Sequence variants of a minibinder against a DUF4279 domain-containing protein

The target is a DUF4279 domain-containing protein from Pseudomonadota.

Target sequence: MNTVNSRITPPNPNYETCLECRAKLLIYPGEMHPDEVSAILNIEPTQKNIIGDRKTNSLGRTREVKISGWFLSSEDFISSKDLRDHIDWIIAKLDPCQEGLKKLQNIPGVKMTLSCVWWSAVGHCGPVLWPEQMKALADLDLECAFDIYFFPEE

Starting binder sequence: GRRKFRLSDNVVVIAYEADGRVILEFRYVDGDYLKTKEDRQLFKDFVNEVGENGLKLDVSYDEVPD

Folding the sequences together gives this model.
């Protein structure tokens, strides 16, 4: 464990204030088929959507997919309540694929973001990032968005 | 404007698009915050569909009046 003396928040997969969290790389490849994203990155997504396909939600309602998507989610692979573990998992998947990721980022119409969701057990609080996560995301030229939801009384 | 979607008999989401994001507020129909794990799963499914649809409020849930 690489712990820097000045840091207050050590790694903890069982943070009491987190009900659950996850990190999900969202790539909207524009006119590119999601399988081309997989080939360029040499990564299989956890989910893909192809424009024109039909999808049914959990309530049985069906929709036509209006935008292709390539999604890589930590959710079924990392159970930690420390968002840093979820981000590290994404970073580790992308580290051997940096040239491919940069190639995608330079294709007109391709959009991407690292979507981090944090479900707080209290009326405030959110995730902690260490400099290593922030540096790695910056080196990958990835924006990171945080959606934080509060469910007090549990 | 603000839109409202029904997730179950007693759970709604109030939603709008702002700043390149989808803003979501999950409530019981009486206005209280969601309290059960089962009701929170309805919220998670909605959030996932928003992401699948390009972070846009183009979802397949029933829209209801305010």
């Amino acid at each position: 464990m690489n712990t820097v003396n000045s840091r207050i928040t050590p790694p903890n997969p069982n943070y009491e204030t987190c009900l659950e969290c996850r990190a999900k790389l969202l790539i909207y490849p524009g006119e590119m088929h999601p399988d081309e994203v997989s080939a360029i990155l040499n990564i299989e997504p956890t989910q893909k959507n192809i424009i024109g396909d039909r999808k049914t939600n959990s309530l049985g309602r069906t929709r036509e997919v209006k935008i292709s998507g390539w999604f890589l989610s930590s959710e079924d692979f990392i159970s930690s309540k420390d968002l840093r573990d979820h981000i590290d998992w994404i970073i580790a998947k992308l580290d051997p694929c940096q040239e491919g990721l940069k190639k995608l980022q330079n294709i007109p119409g391709v959009k991407m973001t690292l979507s981090c969701v944090w479900w707080s057990a209290v009326g405030h609080c959110g995730p902690v990032l260490w400099p290593e996560q922030m540096k790695a995301l910056a080196d990958l030229d990835l924006e990171c968005a945080f959606d934080i939801y509060f469910f007090p009384e549990e | 404007g603000r839109r409202k979607f029904r997730l179950s008999d007693n759970v709604v989401v109030i939603a709008y698009e702002a700043d390149g994001r989808v803003i979501l507020e999950f409530r019981y129909v009486d206005g209280d915050y969601l309290k059960t794990k089962e009701d929170r799963q309805l919220f998670k499914d909605f959030v996932n569909e928003v992401g699948e649809n390009g972070l846009k409020l183009d979802v397949s849930y029933d829209e209801v009046p305010d």

All structures here are predicted, and every outcome rests on a computed assessment of the interface, not on a measurement.

(1) The first mutant is L24W+G51Y+D58W. In the starting binder, Gly51 of the first helix makes a backbone hydrogen bond to target Tyr28, while Leu24 in the third strand and Asp58 in a loop graze target Tyr149 and Lys66, respectively. The mutant is expected to be a weaker binder, so the starting design remains the current lead. The model cannot place the mutant on the target with confidence. The added aromatic bulk may be hard to accommodate, but no single edit can be blamed.

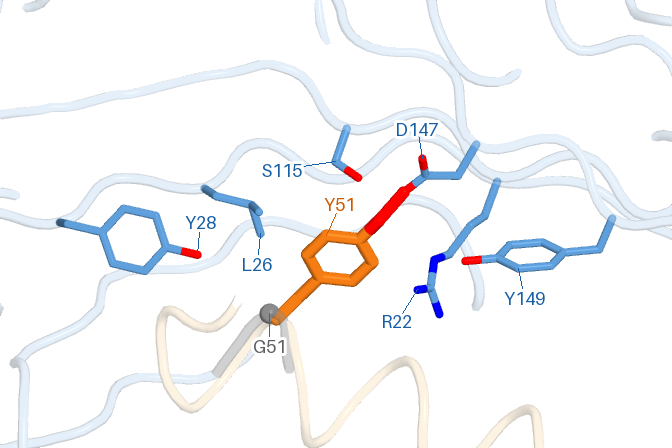
G51Y is shown near target Arg22, Leu26 and Tyr28, with the old side chain in gray, the new one in orange and the target's residues in blue. Only one of the repeated predictions is pictured each time, with dashes for its possible hydrogen bonds; only those that persist from model to model count as bonds in the text.

(2) R40K+S60R+D62S alters one helix position and two loop positions. Binder Arg40 rests against target Phe151 and pairs with Glu154; in the loop, Ser60 hydrogen-bonds to target Asn57 and lies against Arg63, and binder Asp62 forms a salt bridge with target Arg61. The result is a large predicted loss. No reliable bound arrangement emerges. One possible contributor is repulsion, since the loop gains a positive charge and loses a negative one beside the target's arginines.

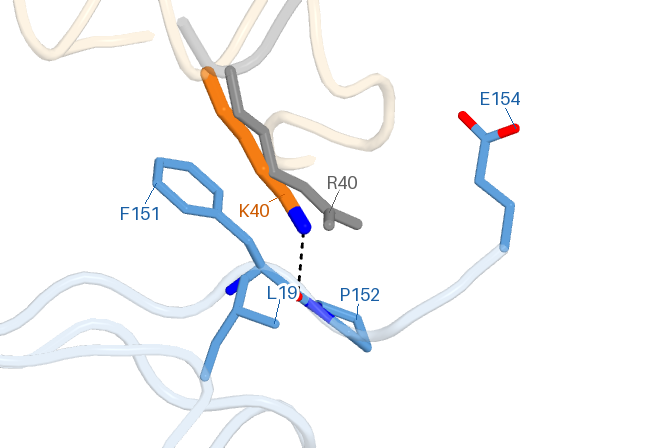
R40K is shown with target Leu19, Phe151, Pro152 and Glu154.

(3) N53I replaces an asparagine of the binder's helix that hydrogen-bonds to target Arg63. By the model, this mutant is less likely to bind than the current lead. Its position on the target is uncertain, so new contacts cannot be assigned. An isoleucine side chain cannot form hydrogen bonds, which suggests that the polar link to the arginine helps seat the helix.

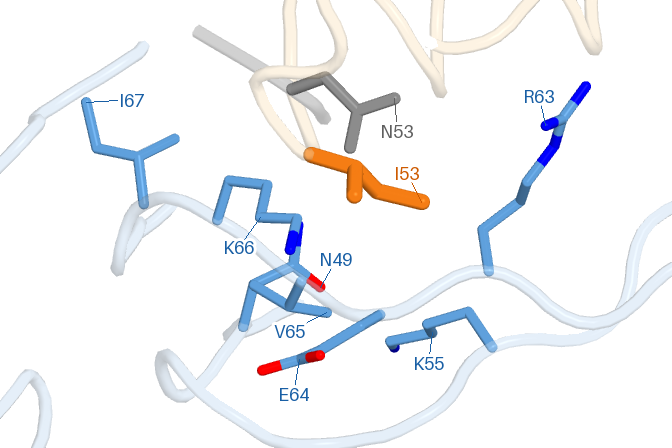
N53I is shown among target Asn49, Lys55, Arg63 and Lys66.

(4) G51E puts an acidic side chain on the helix where binder Gly51 offers only its backbone hydrogen bond to target Tyr28. The mutant is expected to be a far stronger binder and becomes the current lead. Glu51 keeps the backbone bond, forms salt bridges with target Arg22 and Lys24, and lies against Lys24, Leu26 and Phe71. Nearby, binder Asn48 gains a hydrogen bond to target Lys24, and binder Glu52 gains a salt bridge with target Lys55 while giving up its packing against Gln47 and Phe71. Glutamate probably suits this patch because its methylene groups cover nonpolar surface while its carboxylate reaches the basic groups on the target's strands.

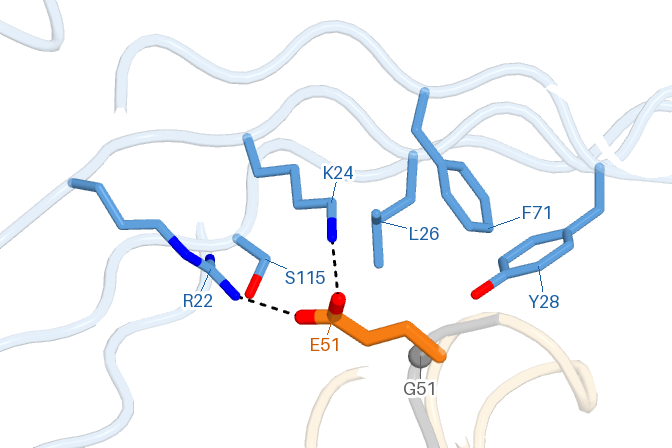
G51E is shown with target Arg22, Lys24, Leu26, Tyr28 and Phe71.

(5) G1K+F43Q+S60D changes three separate parts of the binder. Gly1 has no persistent contact, Phe43 in the helix sits against target Trp119, Tyr149 and Phe151, and loop residue Ser60 meets target Asn57 and Arg63. The combination gives a predicted gain, and all three edits are carried forward. Lys1 still has no steady partner, Gln43 hydrogen-bonds to target Trp119, and Asp60 makes a backbone hydrogen bond to target Asn57 while lying against Arg61 and Arg63. Binder Phe26 also comes to rest on target Tyr149. An acid beside the arginines and less bulk against the aromatic patch are both plausible benefits, though their contributions cannot be separated.

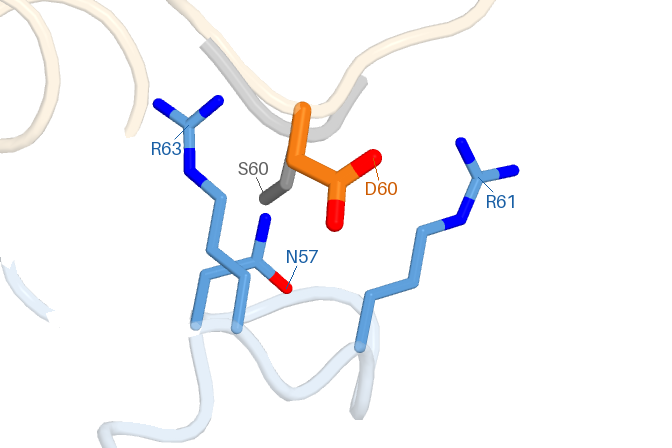
S60D is shown beside target Asn57, Arg61 and Arg63.

(6) E51W+E52V makes two neighboring helix acids nonpolar. In the current lead, Glu51 pairs with target Arg22 and Lys24, and binder Glu52 hydrogen-bonds to target Gln47 and pairs with Lys55. The model finds the mutant far less likely to bind, and it is set aside. No dependable complex is predicted. Loss of charge complementarity is a likely cause, perhaps compounded by the size of tryptophan.

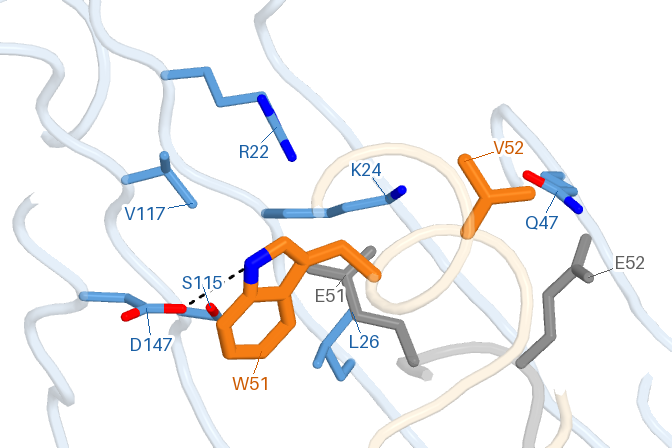
E51W+E52V is shown with target Arg22, Lys24, Leu26 and Gln47.

(7) In Y61L, the residue replaced is a binder loop tyrosine that hydrogen-bonds to target Ser58 and leans on Leu59. A predicted loss follows. The new leucine retains the contact with target Leu59 but not the hydrogen bond. Binder Asp58 also loses its links to target Arg63, and binder Asp60 its backbone bond to target Asn57. Although some contacts form elsewhere, the tyrosine seems to hold this loop in register in a way that leucine does not.

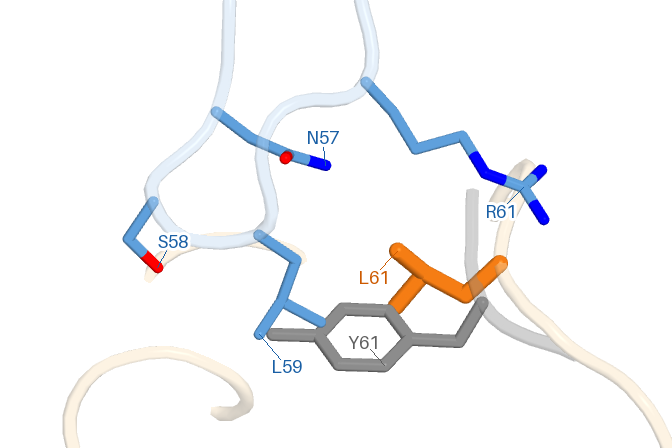
Y61L is shown next to target Asn57, Ser58, Leu59 and Arg61.

(8) The next mutant is D45E+E51V+V59L. On the binder's helix, Asp45 contacts target Ser58 and Glu51 bridges to target Arg22 and Lys24, while loop residue Val59 only brushes target Arg63. This is expected to be a much weaker binder than the current lead. Val51 preserves the contact with target Leu26 and the backbone bond to Tyr28, but the salt bridges disappear. Binder Glu45 engages target Asn57, Ser58 and Leu59, and the binder's own Leu59 grazes target Lys66. The missing carboxylate at position 51 is the likeliest explanation, although the edit is not isolated here.

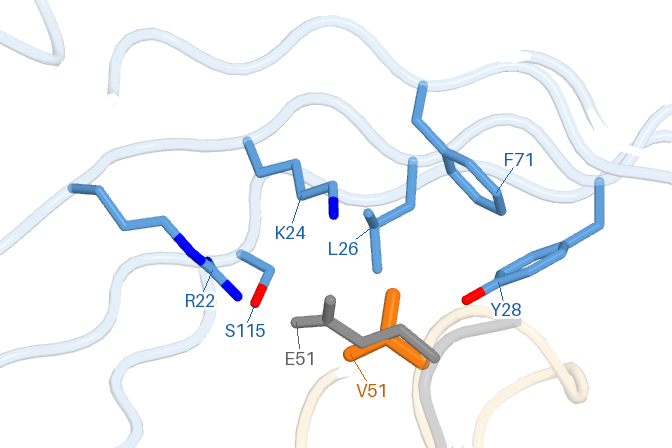
E51V is shown with target Arg22, Lys24, Leu26 and Tyr28.

(9) L24I swaps a leucine of the binder's third strand, in marginal contact with target Tyr149, for its isomer. The mutant is less likely to bind, by the model. Ile24 meets the tyrosine just as lightly, and the only other change is added packing between binder Glu51 and target Phe71. The contacts do not explain this result.

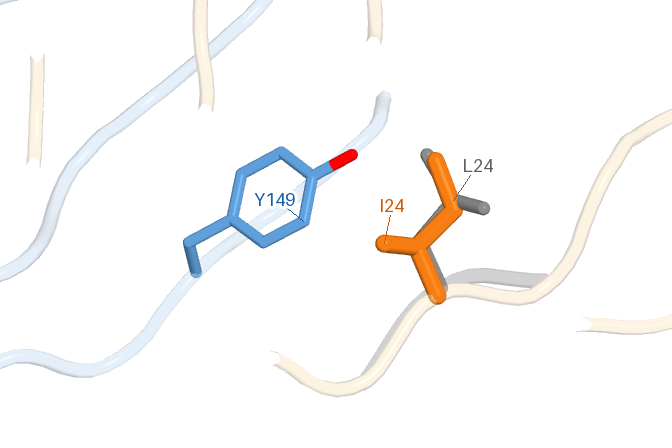
L24I is shown beside target Tyr149.

(10) K44Y+N48Q+E51L runs along one face of the binder's helix. Lys44 pairs with target Glu20 and Glu75 and lies against Trp119, binder Asn48 hydrogen-bonds to target Lys24, and binder Glu51 pairs with target Arg22 and Lys24. The predicted loss is large. The binder shifts on the target: Tyr44 and Gln48 hydrogen-bond to target Arg22, the tyrosine also meets target Val117, Trp119 and Tyr149, and binder Leu51 keeps only the contacts with target Leu26 and Tyr28. Binder Arg21 loses its hold on target Phe146 and Asp147. The helix's salt bridges may fix the binder's orientation in a way the new contacts cannot.

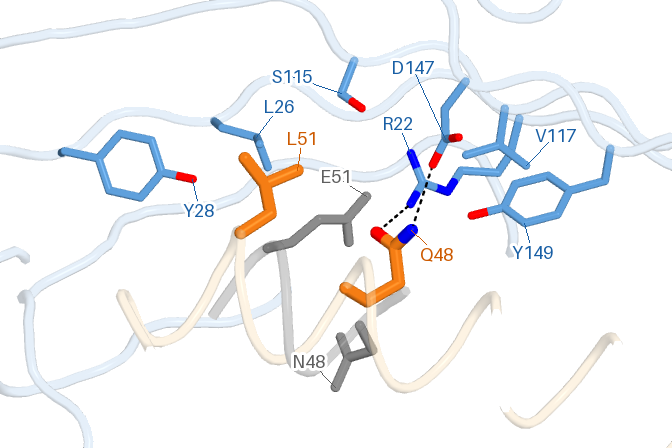
N48Q+E51L is shown with target Arg22, Leu26, Tyr28 and Tyr149.

(11) K35F+V59E changes two binder loop residues at the fringe of the interface, where Lys35 just reaches target Glu154 and Val59 just reaches target Arg63. The model expects a weaker binder. Phe35 settles against target Phe151, and Glu59 finds no lasting partner. Binder Leu34 and Arg40 lose their contacts with that target ring, although binder Phe26 gains one, and binder Gln43 loses its bond to target Trp119. The new phenylalanine may mainly displace existing packing, but an effect of V59E cannot be excluded.

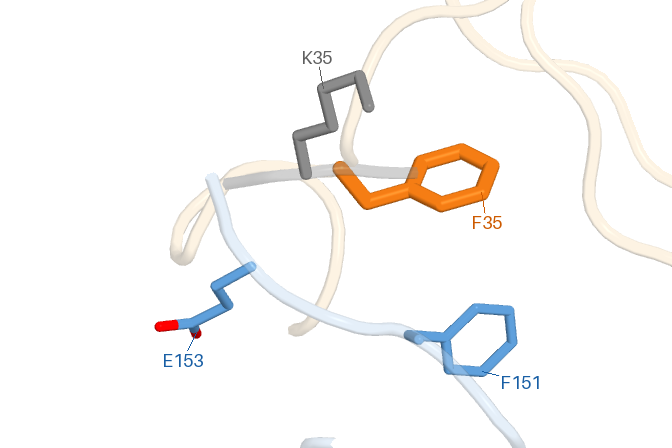
K35F is shown near target Phe151 and Glu153.

(12) L7Y enlarges a residue in the binder's first strand that lightly touches target Leu59. The outcome is a predicted loss. Tyr7 makes fuller contact with that leucine, but other contacts rearrange: binder Val47 replaces Phe26 against target Tyr149, and binder Glu49 loses its hydrogen bond to target Asn57. Closer local packing apparently comes at a cost to the wider fit.

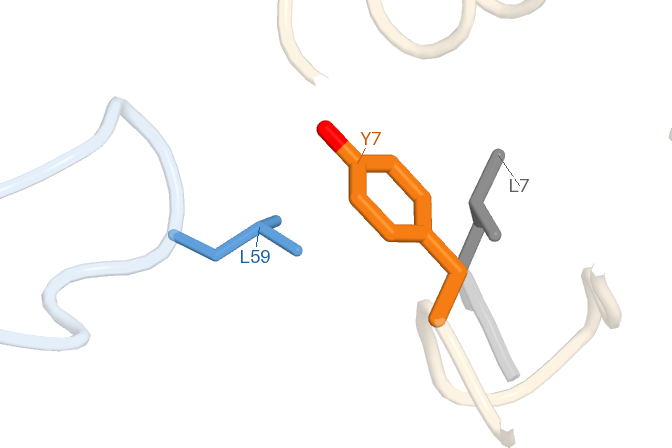
L7Y is shown beside target Leu59.

(13) K35Y+N48Y introduces tyrosines at binder Lys35, which skims target Glu154, and binder Asn48, which hydrogen-bonds to target Lys24. Binding is less likely than for the current lead, according to the model. Tyr35 makes only glancing contact with target Phe151 and Pro152. Binder Tyr48 hydrogen-bonds to target Glu75 and lies against it, while that glutamate's salt bridge with binder Lys44 is lost. The larger side chain at position 48 may disturb the helix's polar network, though either edit could contribute.

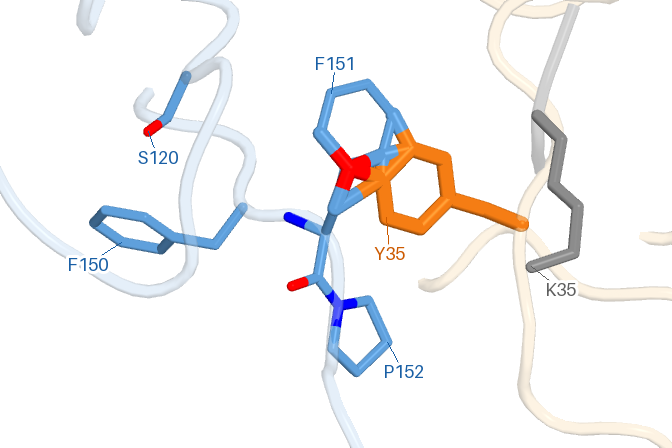
K35Y is shown with target Phe150, Phe151 and Pro152, the old binder being laid onto the new pose.

(14) Q43W places a tryptophan in the helix where binder Gln43 hydrogen-bonds to target Trp119. This mutant is expected to be a weaker binder. Trp43 lies against target Val117, Trp119 and Tyr149, but the hydrogen bond is gone, as is the packing of binder Glu49 against target Asn57. Taken with the earlier replacement of phenylalanine, this suggests that a large ring here hinders the seating of the helix despite the surface it covers.

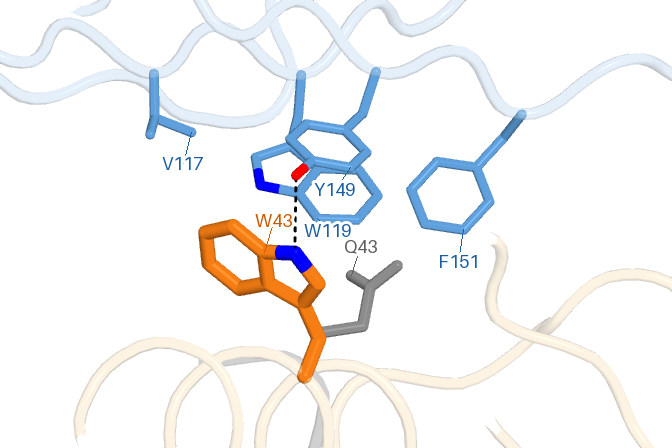
Q43W is shown among target Val117, Trp119, Tyr149 and Phe151.

(15) R40K+D62L edits two charged binder residues. In the current lead, Arg40 pairs with target Glu20 and rests on Trp119 and Phe151, and binder Asp62 pairs with target Arg61. Together the edits bring a predicted loss. Lys40 keeps the salt bridge but not the aromatic contacts, Leu62 scarcely reaches target Arg61, and binder Asp58 loses its links to target Arg63. Both the flat guanidinium group and the loop's negative charge may matter, but this mutant cannot distinguish them.

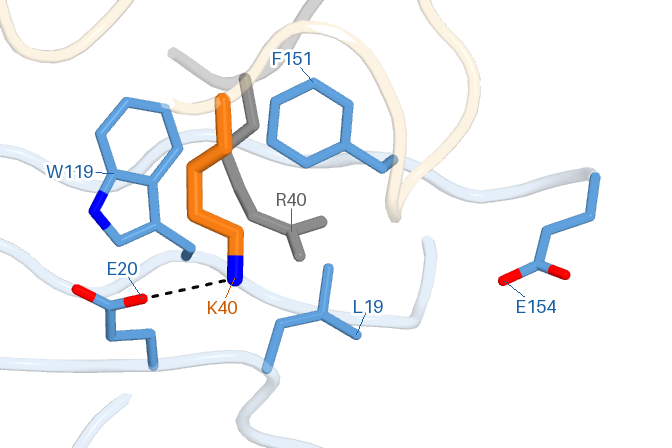
R40K is shown with target Glu20, Trp119 and Phe151.

(16) Y61E adds an acid to the binder's loop in place of the tyrosine that engages target Ser58 and Leu59. By the model, the mutant is much less likely to bind. Glu61 leaves those partners for a salt bridge with target Arg63. Binder Asp58 loses its backbone bond to that arginine, and binder Arg21 its salt bridge with target Asp147. As with Y61L, the tyrosine appears to have a positioning role, for which an extra charge pair is no substitute.

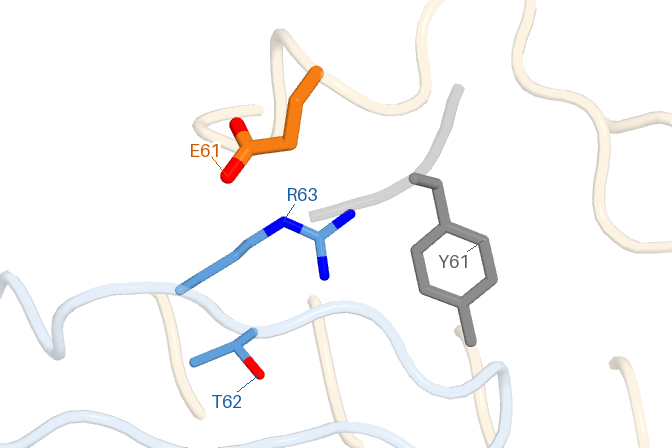
Y61E is shown with target Thr62 and Arg63, the old binder being laid onto the new pose.

(17) F26P+Q43A shrinks two binder side chains facing the aromatic patch. Phe26, in the third strand, lies against target Tyr149, and Gln43 hydrogen-bonds to target Trp119. The mutant is expected to be a stronger binder and becomes the current lead. Pro26 contacts target Phe151 as well as Tyr149, and binder Ala43 sits against target Trp119. Binder Lys44 gains packing against target Glu20, while binder Arg40 releases target Glu20 and Trp119. Compact nonpolar residues may fit the target's rings more closely, although neither edit can be credited alone.

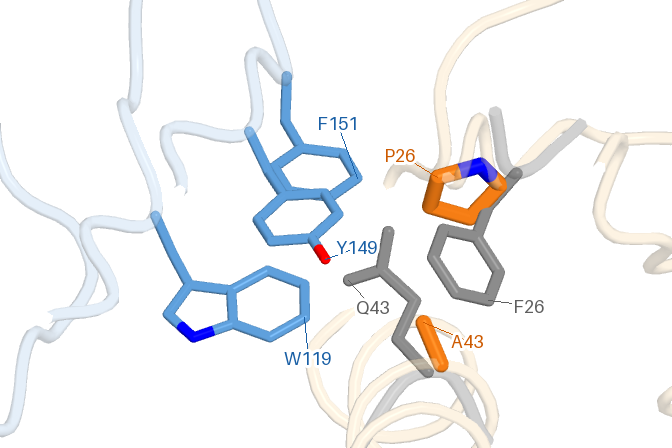
F26P+Q43A is shown against target Trp119, Tyr149 and Phe151.

(18) P26T+D58E+D62M alters the third strand and the acidic loop. Binder Pro26 contacts target Tyr149 and Phe151; in the loop, Asp58 pairs with target Arg63 and Lys66 and makes a backbone bond to the former, and Asp62 pairs with target Arg61. A large predicted loss leaves the current lead in place. Thr26 and Met62 retain only faint contact with the old partners, and Glu58 has no consistent contact despite keeping its charge. Loosening the aromatic contacts and the loop's salt bridges together probably accounts for the outcome.

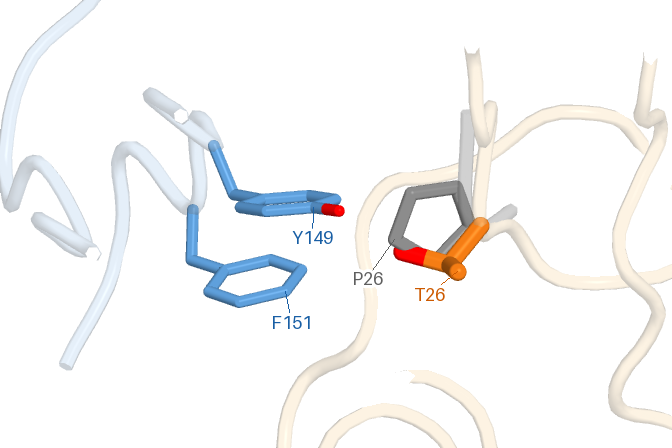
P26T is shown beside target Tyr149 and Phe151.

The best design overall is mutant 17, which differs from the start by G1K+F26P+F43A+G51E+S60D. Its interface is predicted with confidence, and it is expected to be a far stronger binder than the starting design.

Final binder sequence: KRRKFRLSDNVVVIAYEADGRVILEPRYVDGDYLKTKEDRQLAKDFVNEVEENGLKLDVDYDEVPD

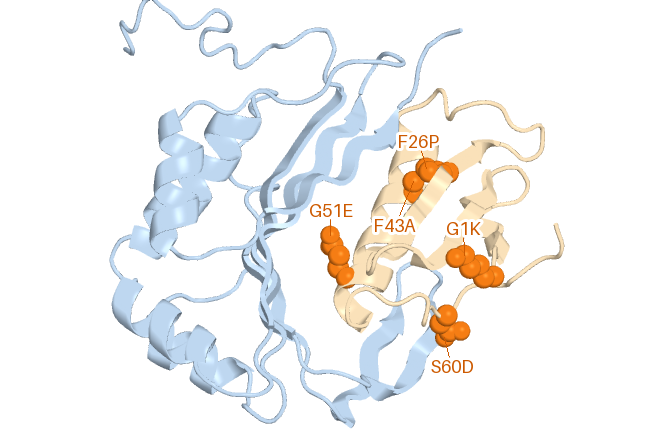
The whole final complex is shown with the target in pale blue, the binder in pale orange and the side chains that differ from the start as orange spheres.

The predictions favor a binder that meets the target's basic surfaces with well-placed acids. The clearest case is glutamate at position 51, paired with target Arg22 and Lys24: it gives a large predicted gain alone, and every combination that removes it gives a large predicted loss. Along the same helix, the preferred design has Lys44 facing target Glu20 and Glu75, Asn48 facing target Lys24, Glu52 facing target Gln47 and Lys55, and Asn53 facing target Arg63. In the binder's loop, Asp58, Asp60 and Asp62 complement target Arg61, Arg63 and Lys66, although support for these acids comes only from combined edits. Single edits favor keeping binder Tyr61, which both hydrogen-bonds to target Ser58 and covers Leu59.

Against target Trp119, Tyr149 and Phe151, the predictions favor the binder's compact Pro26 and Ala43 as a pair, with Leu24 and Arg40 retained and Arg21 holding target Phe146 and Asp147 nearby. They disfavor nonpolar replacements for the salt-bridging residues, tryptophan at position 43, and added aromatic bulk at peripheral positions such as 7 and, less certainly, 35. On this modelled surface, a larger side chain often gains local contact while the interface as a whole fares worse.